Student: The target is a bacterial thioesterase: MDKIINLNTFRHSIKVKVRFHEVDMMSVVNNAIYFTYFEDARVKYLQDLKAKYKLDEVMSNDSFFIMAHNEIDYLIPAQFDDDLIVHTKIEWIKNTSFGFKHIILNEKTGATIAIGGGVFVHIKLSTKEKQDLPESLIMAIQNFESEAQKI
The starting nanobody is: DVQLVESGGGLVQPGGSLRLSCAASGFTVSSYMMGWFRQAPGKEREFIGAISPTLGIPYYAVSEKGRFTISRDNSKNTLYLQMNSLRPEDTAVYYCAARKDWTGFVDEPELFDYWGQGTLVTVSS

Computed backbone of the complex, before any changes:
Amino acid sequence: MDKIINLNTFRHSIKVKVRFHEVDMMSVVNNAIYFTYFEDARVKYLQDLKAKYKLDEVMSNDSFFIMAHNEIDYLIPAQFDDDLIVHTKIEWIKNTSFGFKHIILNEKTGATIAIGGGVFVHIKLSTKEKQDLPESLIMAIQNFESEAQKI
Amino acid sequence: DVQLVESGGGLVQPGGSLRLSCAASGFTVSSYMMGWFRQAPGKEREFIGAISPTLGIPYYAVSEKGRFTISRDNSKNTLYLQMNSLRPEDTAVYYCAARKDWTGFVDEPELFDYWGQGTLVTVSS
């Protein structure tokens, strides 16, 4: 995974505070918990995109996204009570899937805690089968993420 | 009371430069996400860029090609917009804005709580 990250291309974020149950006896975040931070960020990202571009009709309850790939580089451990900023962008779009990228920063120090990303696949919840991304969603992503490469 | 006062607008020739200032009172600029927007006649307000609290991480509109630079001077409690290589299509009223919570999309005007009155920039040959 390429570790050179241009923060100017990350236009969405959430704030996460590290909770006591998320750390081990050394007061550092369990490595698997970082994926829940990514998950929170992706959920908020899609909710905000849906609201901004009024995608309620095409992103109904039968529209669901599952992870097909998840990756992370651990750079600096986060500790109990740290305030983290989780940046998210969409890097590319395919017919039924798109790629996310994440960066986690410590809010006070600016340190890069972790970088990651993954692949989300659009499914029809009722049938569990892959389905095409709605054109309105693709257009919304392309309007917001001008550098997202369509394949 | 929170106030934002823009200054530094004016008439400039194409290719010229201007530096806009936004003096803040009633809060510390490094405690807020500070942003610049502009509005040309008959158009909607357009995001130019923002600077994060504390760390000062700059965010720019996707369309921005590096002609504009956002900065702040915490000792003067002032936000700046350096505009270079100005073009006639840059003619607009430029607004300074502030928001406490920077969660979500950085460029959403509805998420900015405080706005200045604006300063006019005219770029004409």
């Amino acid at each position: 995974m390429d570790k050179i990250i241009n923060l100017n291309t990350f236009r969405h974020s959430i704030k996460v505070k590290v909770r006591f149950h998320e750390v081990d006896m050394m007061s550092v975040v369990n490595n698997a918990i970082y994926f829940t931070y990514f998950e929170d960020a992706r959920v908020k990202y899609l909710q905000d995109l849906k609201a901004k571009y009024k995608l309620d009709e095409v992103m109904s309850n039968d529209s669901f996204f599952i992870m097909a790939h998840n990756e992370i580089d651990y750079l600096i451990p986060a500790q109990f009570d740290d305030d983290l900023i989780v940046h998210t962008k969409i890097e590319w779009i395919k017919n039924t899937s798109f790629g996310f990228k994440h960066i986690i920063l410590n809010e006070k120090t600016g340190a890069t805690i972790a970088i990651g990303g993954g692949v989300f696949v659009h499914i029809k919840l009722s049938t569990k089968e892959k389905q095409d991304l709605p054109e309105s969603l693709i257009m919304a992503i392309q309007n917001f993420e001008s550098e997202a490469q369509k394949i | 009371d929170v106030q934002l006062v823009e200054s530094g607008g004016g008439l400039v020739q194409p290719g010229g430069s201007l530096r806009l200032s936004c003096a803040a009172s009633g809060f510390t600029v490094s405690s807020y996400m500070m942003g610049w927007f502009r509005q040309a006649p008959g158009k909607e307000r357009e995001f130019i860029g923002a600077i994060s609290p504390t760390l000062g991480i700059p965010y720019y509109a996707v369309s921005e090609k590096g002609r504009f630079t956002i900065s702040r001077d915490n000792s003067k409690n002032t936000l700046y917009l350096q505009m270079n290589s100005l073009r006639p299509e840059d003619t607009a009223v430029y607004y300074c804005a502030a928001r406490k919570d920077w969660t979500g999309f950085v460029d959403e005007p509805e998420l900015f709580d405080y706005w200045g009155q604006g300063t006019l920039v005219t770029v004409s040959s």
All structures and binding effects discussed here are predicted rather than measured.

The first round is Trp102Ser, in the binder's CDR3. What happens?

Tutor: Trp102 lies against target Ile85 and His87 and makes a backbone hydrogen bond to Ser13. With serine, the design is expected to be a much stronger binder and becomes the reference, the design we build on. Ser102 only grazes target Ser13 and Lys15, but binder Leu55 now reaches target Glu107, and binder Tyr59 hydrogen-bonds to target His87. Removing the bulky ring may let CDR2 settle closer.

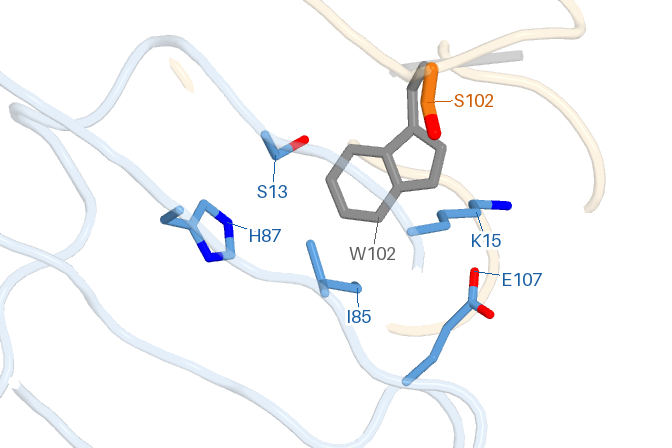
Trp102Ser, with the old side chain gray, the new one orange, and target residues including Ser13, Ile85 and His87 blue. These views use one predicted model apiece and draw its polar contacts as dashes; only those that persist from model to model count as bonds in the text.

Student: What about Pro58Lys with Glu108Trp?

Tutor: Pro58, in CDR2, brushes target Asn8, while Glu108, in CDR3, forms a salt bridge with target Lys52. The pair is expected to give a stronger binder, so both enter the reference. Lys58 remains peripheral, whereas Trp108 spreads over Asp48, Ala51 and Lys52 on a target helix. Binder Tyr59 trades target His87 for Asn8. Broad packing may repay the lost salt bridge, but neither substitution is tested alone.

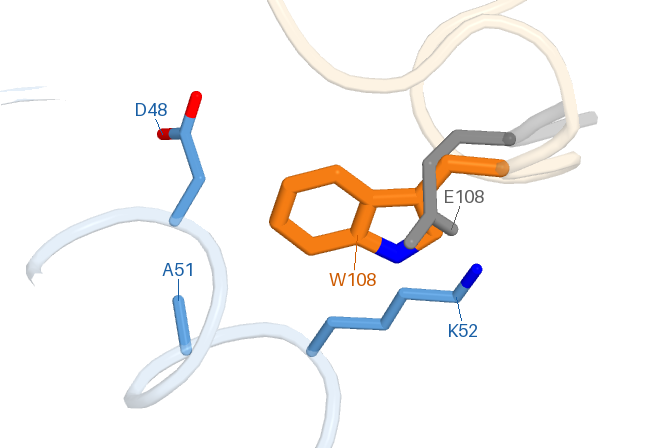
Glu108Trp beside target Asp48, Ala51 and Lys52.

Student: And Ser102Trp in this new setting?

Tutor: Ser102 has only glancing contact with target Ser13 and Lys15. Restoring tryptophan is expected to make a much weaker binder, so serine stays. The ring rests on target Lys15 and Ile85, yet the result agrees with the first round: fitting that bulk against these strands probably costs more than it returns.

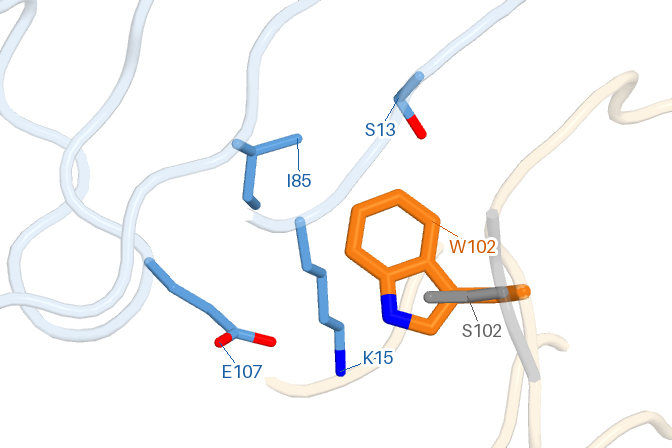
Ser102Trp near target Ser13, Lys15 and Ile85.

Student: How do Leu55Arg and Lys58His fare?

Tutor: Leu55 sits against Glu107 and Gly110 in a target loop, and Lys58 skims target Asn8. A weaker binder is expected, and neither is kept. Arg55 hydrogen-bonds to the backbone of target Thr109, while His58 finds no lasting partner. An exposed hydrogen bond may be a poor exchange for leucine's packing, though His58 could contribute.

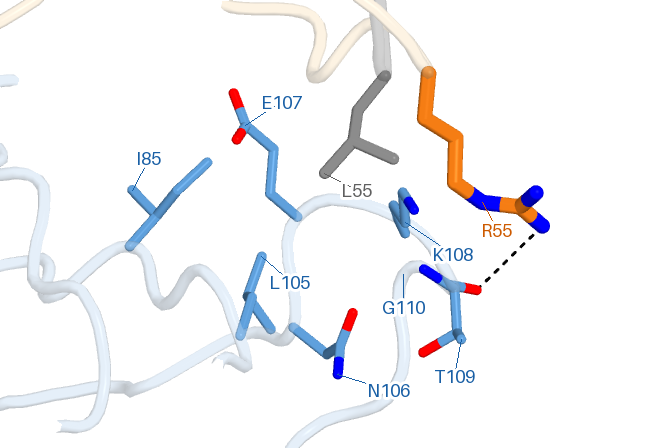
Leu55Arg beside target Glu107, Thr109 and Gly110.

Student: What do Trp108Asp and Pro109Glu do?

Tutor: Trp108 covers target Asp48, Ala51 and Lys52; Pro109 makes no stable contact. This variant is expected to be a weaker binder, leaving the reference unchanged. Asp108 hardly reaches target Lys52, and Glu109 remains unengaged. Aspartate may be too short to pair well with the lysine, and losing proline could loosen CDR3.

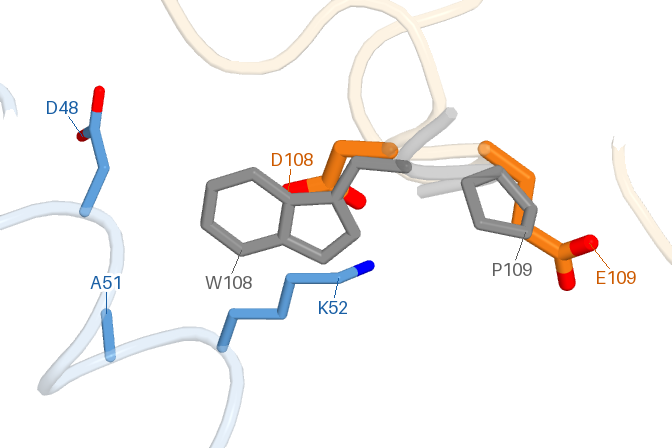
Trp108Asp and Pro109Glu with target Asp48, Ala51 and Lys52.

Student: And Tyr59Lys together with Asp107Gly?

Tutor: In the reference, Tyr59 touches target Asn8 and Arg11, while Asp107 forms a salt bridge with target Lys52 and meets Phe144. We expect a weaker binder, so both are set aside. Lys59 hydrogen-bonds to target His87 and the Phe10 backbone, but Gly107 loses its hold. The missing salt bridge and a floppier loop may outweigh the new bonds.

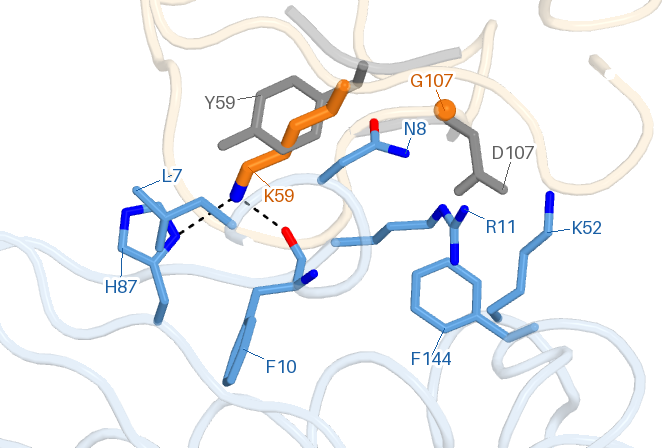
Tyr59Lys and Asp107Gly with target Phe10, Lys52, His87 and Phe144.

Student: What about Val106Arg alone?

Tutor: Val106, in CDR3, leans on target Arg11, and their backbones share a hydrogen bond. The variant is expected to be about as strong a binder as the reference, which keeps valine. Arg106 preserves those contacts and adds hydrogen bonds to target Ser13 and the Phe10 backbone, while CDR2 contacts shift. The cost of desolvating and ordering arginine may cancel the gain.

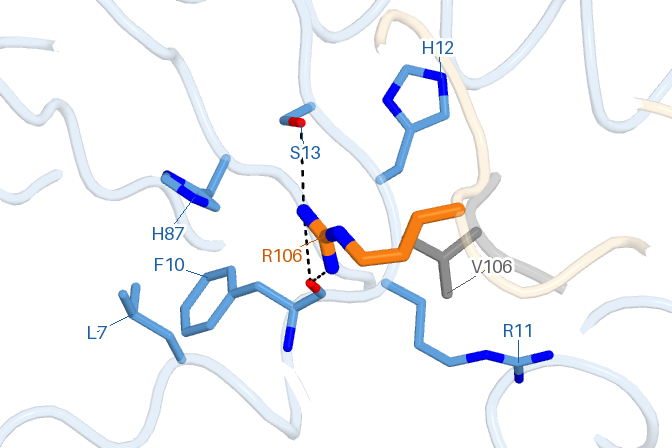
Val106Arg near target Phe10, Arg11 and Ser13.

Student: How does Lys58Thr with Trp108His compare?

Tutor: Lys58 just brushes target Asn8, and Trp108 spans target Asp48, Ala51 and Lys52. The expectation is a much weaker binder, and the reference holds. Thr58 is as peripheral as lysine, but His108 retains only target Lys52. Reduced coverage of the helix is a plausible cause, although the two effects cannot be separated.

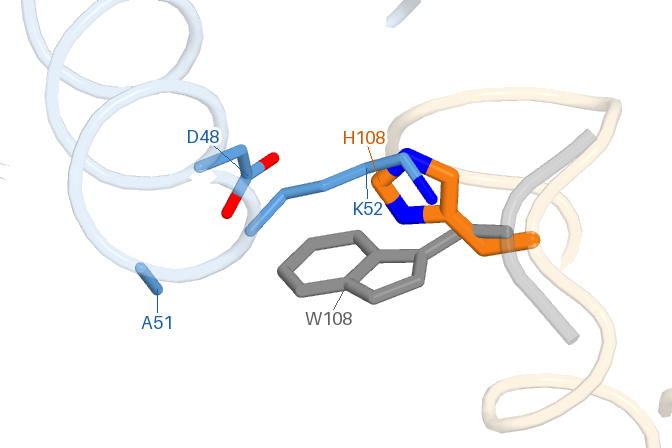
Trp108His beside target Asp48, Ala51 and Lys52.

Student: And Thr103Gly with Trp108Phe?

Tutor: Thr103, in CDR3, rests on Ile14 and Lys15 of a target strand, and Trp108 covers the same helical patch. Together they are expected to yield a much weaker binder and are dropped. Gly103 merely grazes target Ser13, while Phe108 meets target Lys52 and Phe144. Binder Asp107 and Glu110 gain salt bridges to target Arg11 and Lys52, respectively, but these apparently cannot offset the lost packing.

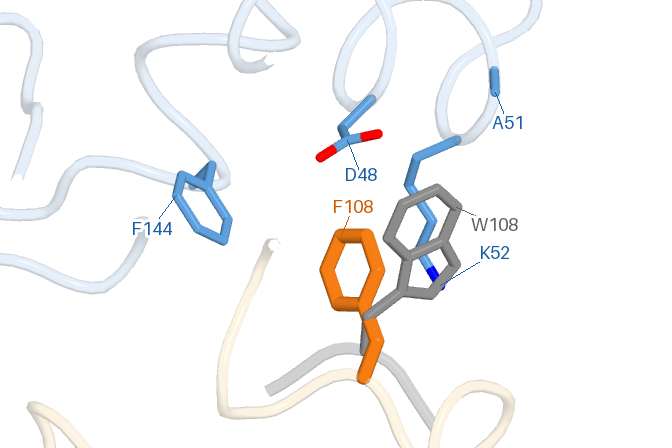
Trp108Phe with target Asp48, Ala51, Lys52 and Phe144.

Student: What does Val106Ile do?

Tutor: Valine holds target Arg11 through packing and a backbone hydrogen bond. With isoleucine, the design is expected to be a much weaker binder, so valine stays. Ile106 keeps both interactions. Contacts shift elsewhere, with binder Trp108 losing target Ala51, but they do not clearly explain so large an effect.

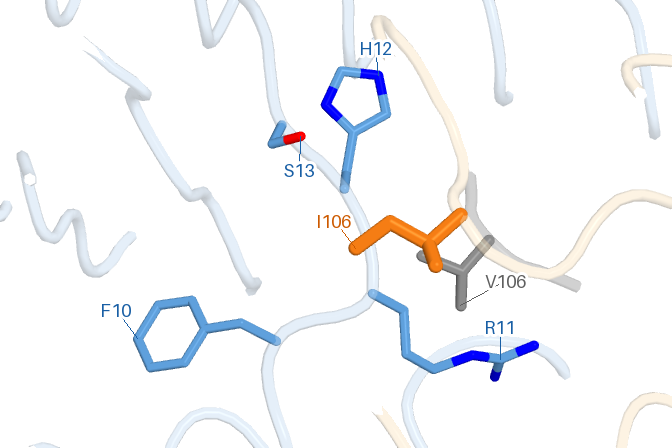
Val106Ile near target Phe10, Arg11 and His12.

Student: And Ile57Tyr, in CDR2?

Tutor: Ile57 nestles against target Leu7. A much weaker binder is expected here, and isoleucine is retained. Tyr57 still touches that leucine, but binder Leu55 loses target Gly110. The larger ring may nudge CDR2 out of position.

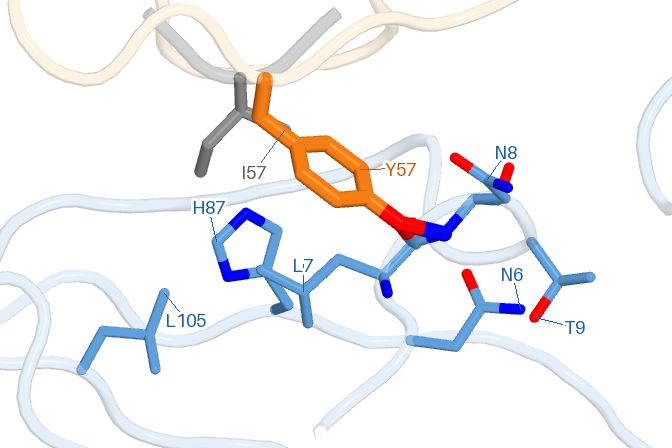
Ile57Tyr near target Leu7, His87 and Leu105.

Student: What happens with Trp108Tyr?

Tutor: Tryptophan lies across target Asp48, Ala51 and Lys52. This single substitution is expected to produce a much weaker binder and is not kept. Tyr108 contacts only target Lys52, suggesting that a smaller aromatic ring cannot replace tryptophan's broad face.

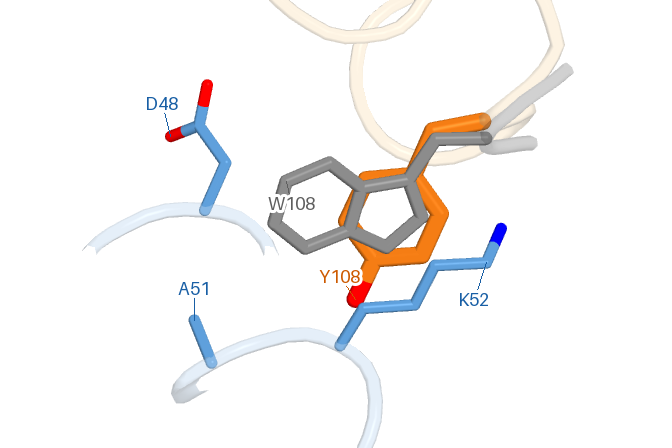
Trp108Tyr beside target Asp48, Ala51 and Lys52.

Student: How about Val106Arg with Trp108Glu?

Tutor: Val106 pairs with target Arg11, while Trp108 covers the target helix around Ala51. The combination is expected to be a stronger binder and becomes the reference. Arg106 keeps the contacts with target Arg11 and hydrogen-bonds to the Phe10 backbone. Glu108 restores the salt bridge to target Lys52, and binder Tyr59 regains its bond to target His87. Arginine alone makes little difference, and glutamate gives way in the second round, so the benefit may depend on having them together.

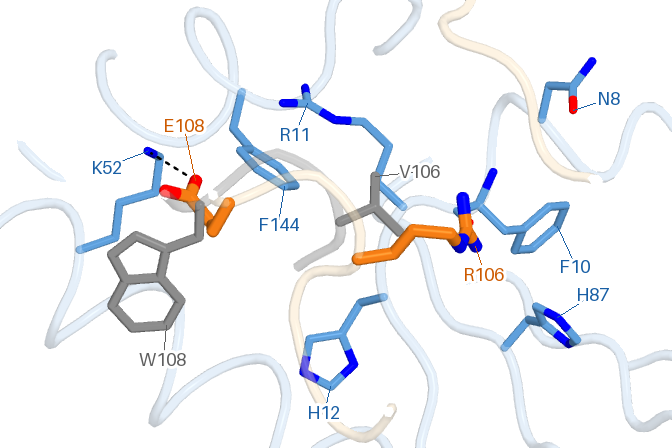
Val106Arg and Trp108Glu with target Phe10, Arg11 and Lys52.

Student: What about Ser102Val with Glu108Phe?

Tutor: Ser102 skims target Ser13 and Lys15, and Glu108 pairs with the charge of target Lys52. We expect a much weaker binder, so the reference stands. Val102 makes a backbone hydrogen bond to target Ser13, and Phe108 touches target Lys52 and Phe144 without a salt bridge. Losing that charge pair, adding bulk at binder position 102, or both could be responsible.

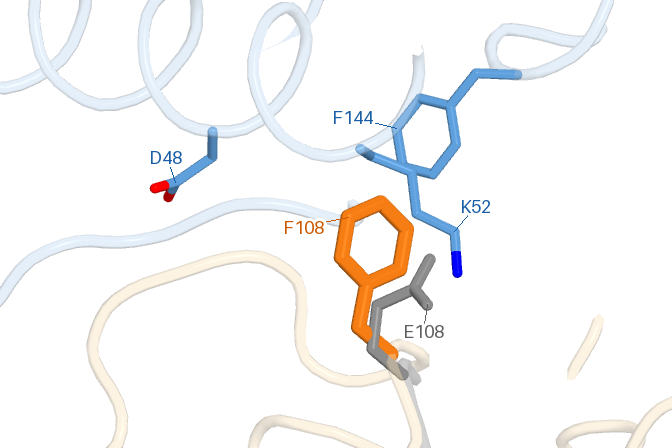
Glu108Phe with target Asp48, Lys52 and Phe144.

Student: And Thr54Ser with Phe105Tyr?

Tutor: Thr54, in CDR2, has no consistent contact, while Phe105, in CDR3, sits among target His12, Tyr45, Asp48, Leu49, Lys52 and Phe144. The result is expected to be a weaker binder, and neither is adopted. Ser54 grazes target Glu107 and Lys108. Tyr105 hydrogen-bonds to the backbone of target Leu49 but loses packing against Tyr45 and Leu49. Its hydroxyl may fit poorly in this largely hydrophobic pocket, though Ser54 could also matter.

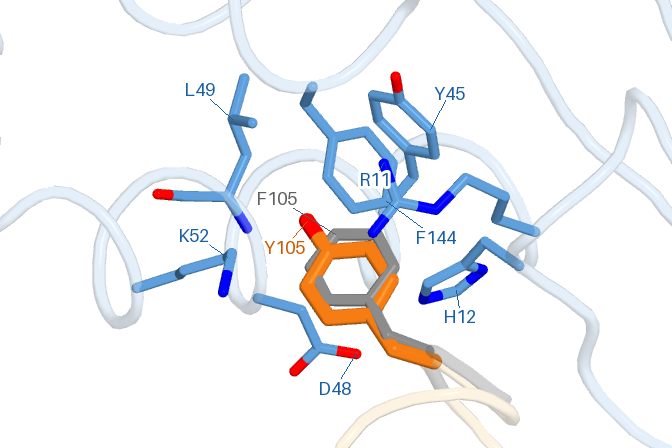
Phe105Tyr among target His12, Tyr45, Leu49 and Phe144.

Student: Which design comes out best overall?

Tutor: The reference from round thirteen: DVQLVESGGGLVQPGGSLRLSCAASGFTVSSYMMGWFRQAPGKEREFIGAISPTLGIKYYAVSEKGRFTISRDNSKNTLYLQMNSLRPEDTAVYYCAARKDSTGFRDEPELFDYWGQGTLVTVSS

It differs from the start by Pro58Lys, Trp102Ser and Val106Arg, and is expected to be a much stronger binder.

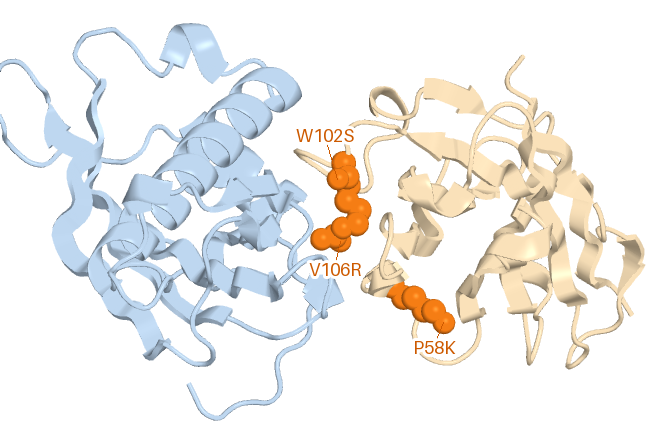
The final complex, with the target pale blue, the binder pale orange, and side chains that differ from the start as orange spheres.

Student: So what does this target want from a binder?

Tutor: The predictions favor a CDR3 whose backbone, at Gly104 and Arg106, pairs with target Ser13 and Arg11. Around that, binder Phe105 fills the hydrophobic pocket, Thr103 rests on target Ile14, and binder Asp107 and Glu108 form salt bridges with target Arg11 and Lys52. In CDR2, they favor keeping aliphatic Leu55 and Ile57, with Tyr59 reaching target His87.

The clearest preference is for small serine over tryptophan at binder position 102. Position 108 does best as glutamate alongside Arg106, with tryptophan as the alternative; every variant carrying aspartate or a smaller aromatic there is predicted to be weaker. The predictions also argue against isoleucine at 106 and tyrosine at 57 and, less certainly because the substitutions come in pairs, against glycine at 103 or 107 and tyrosine at 105.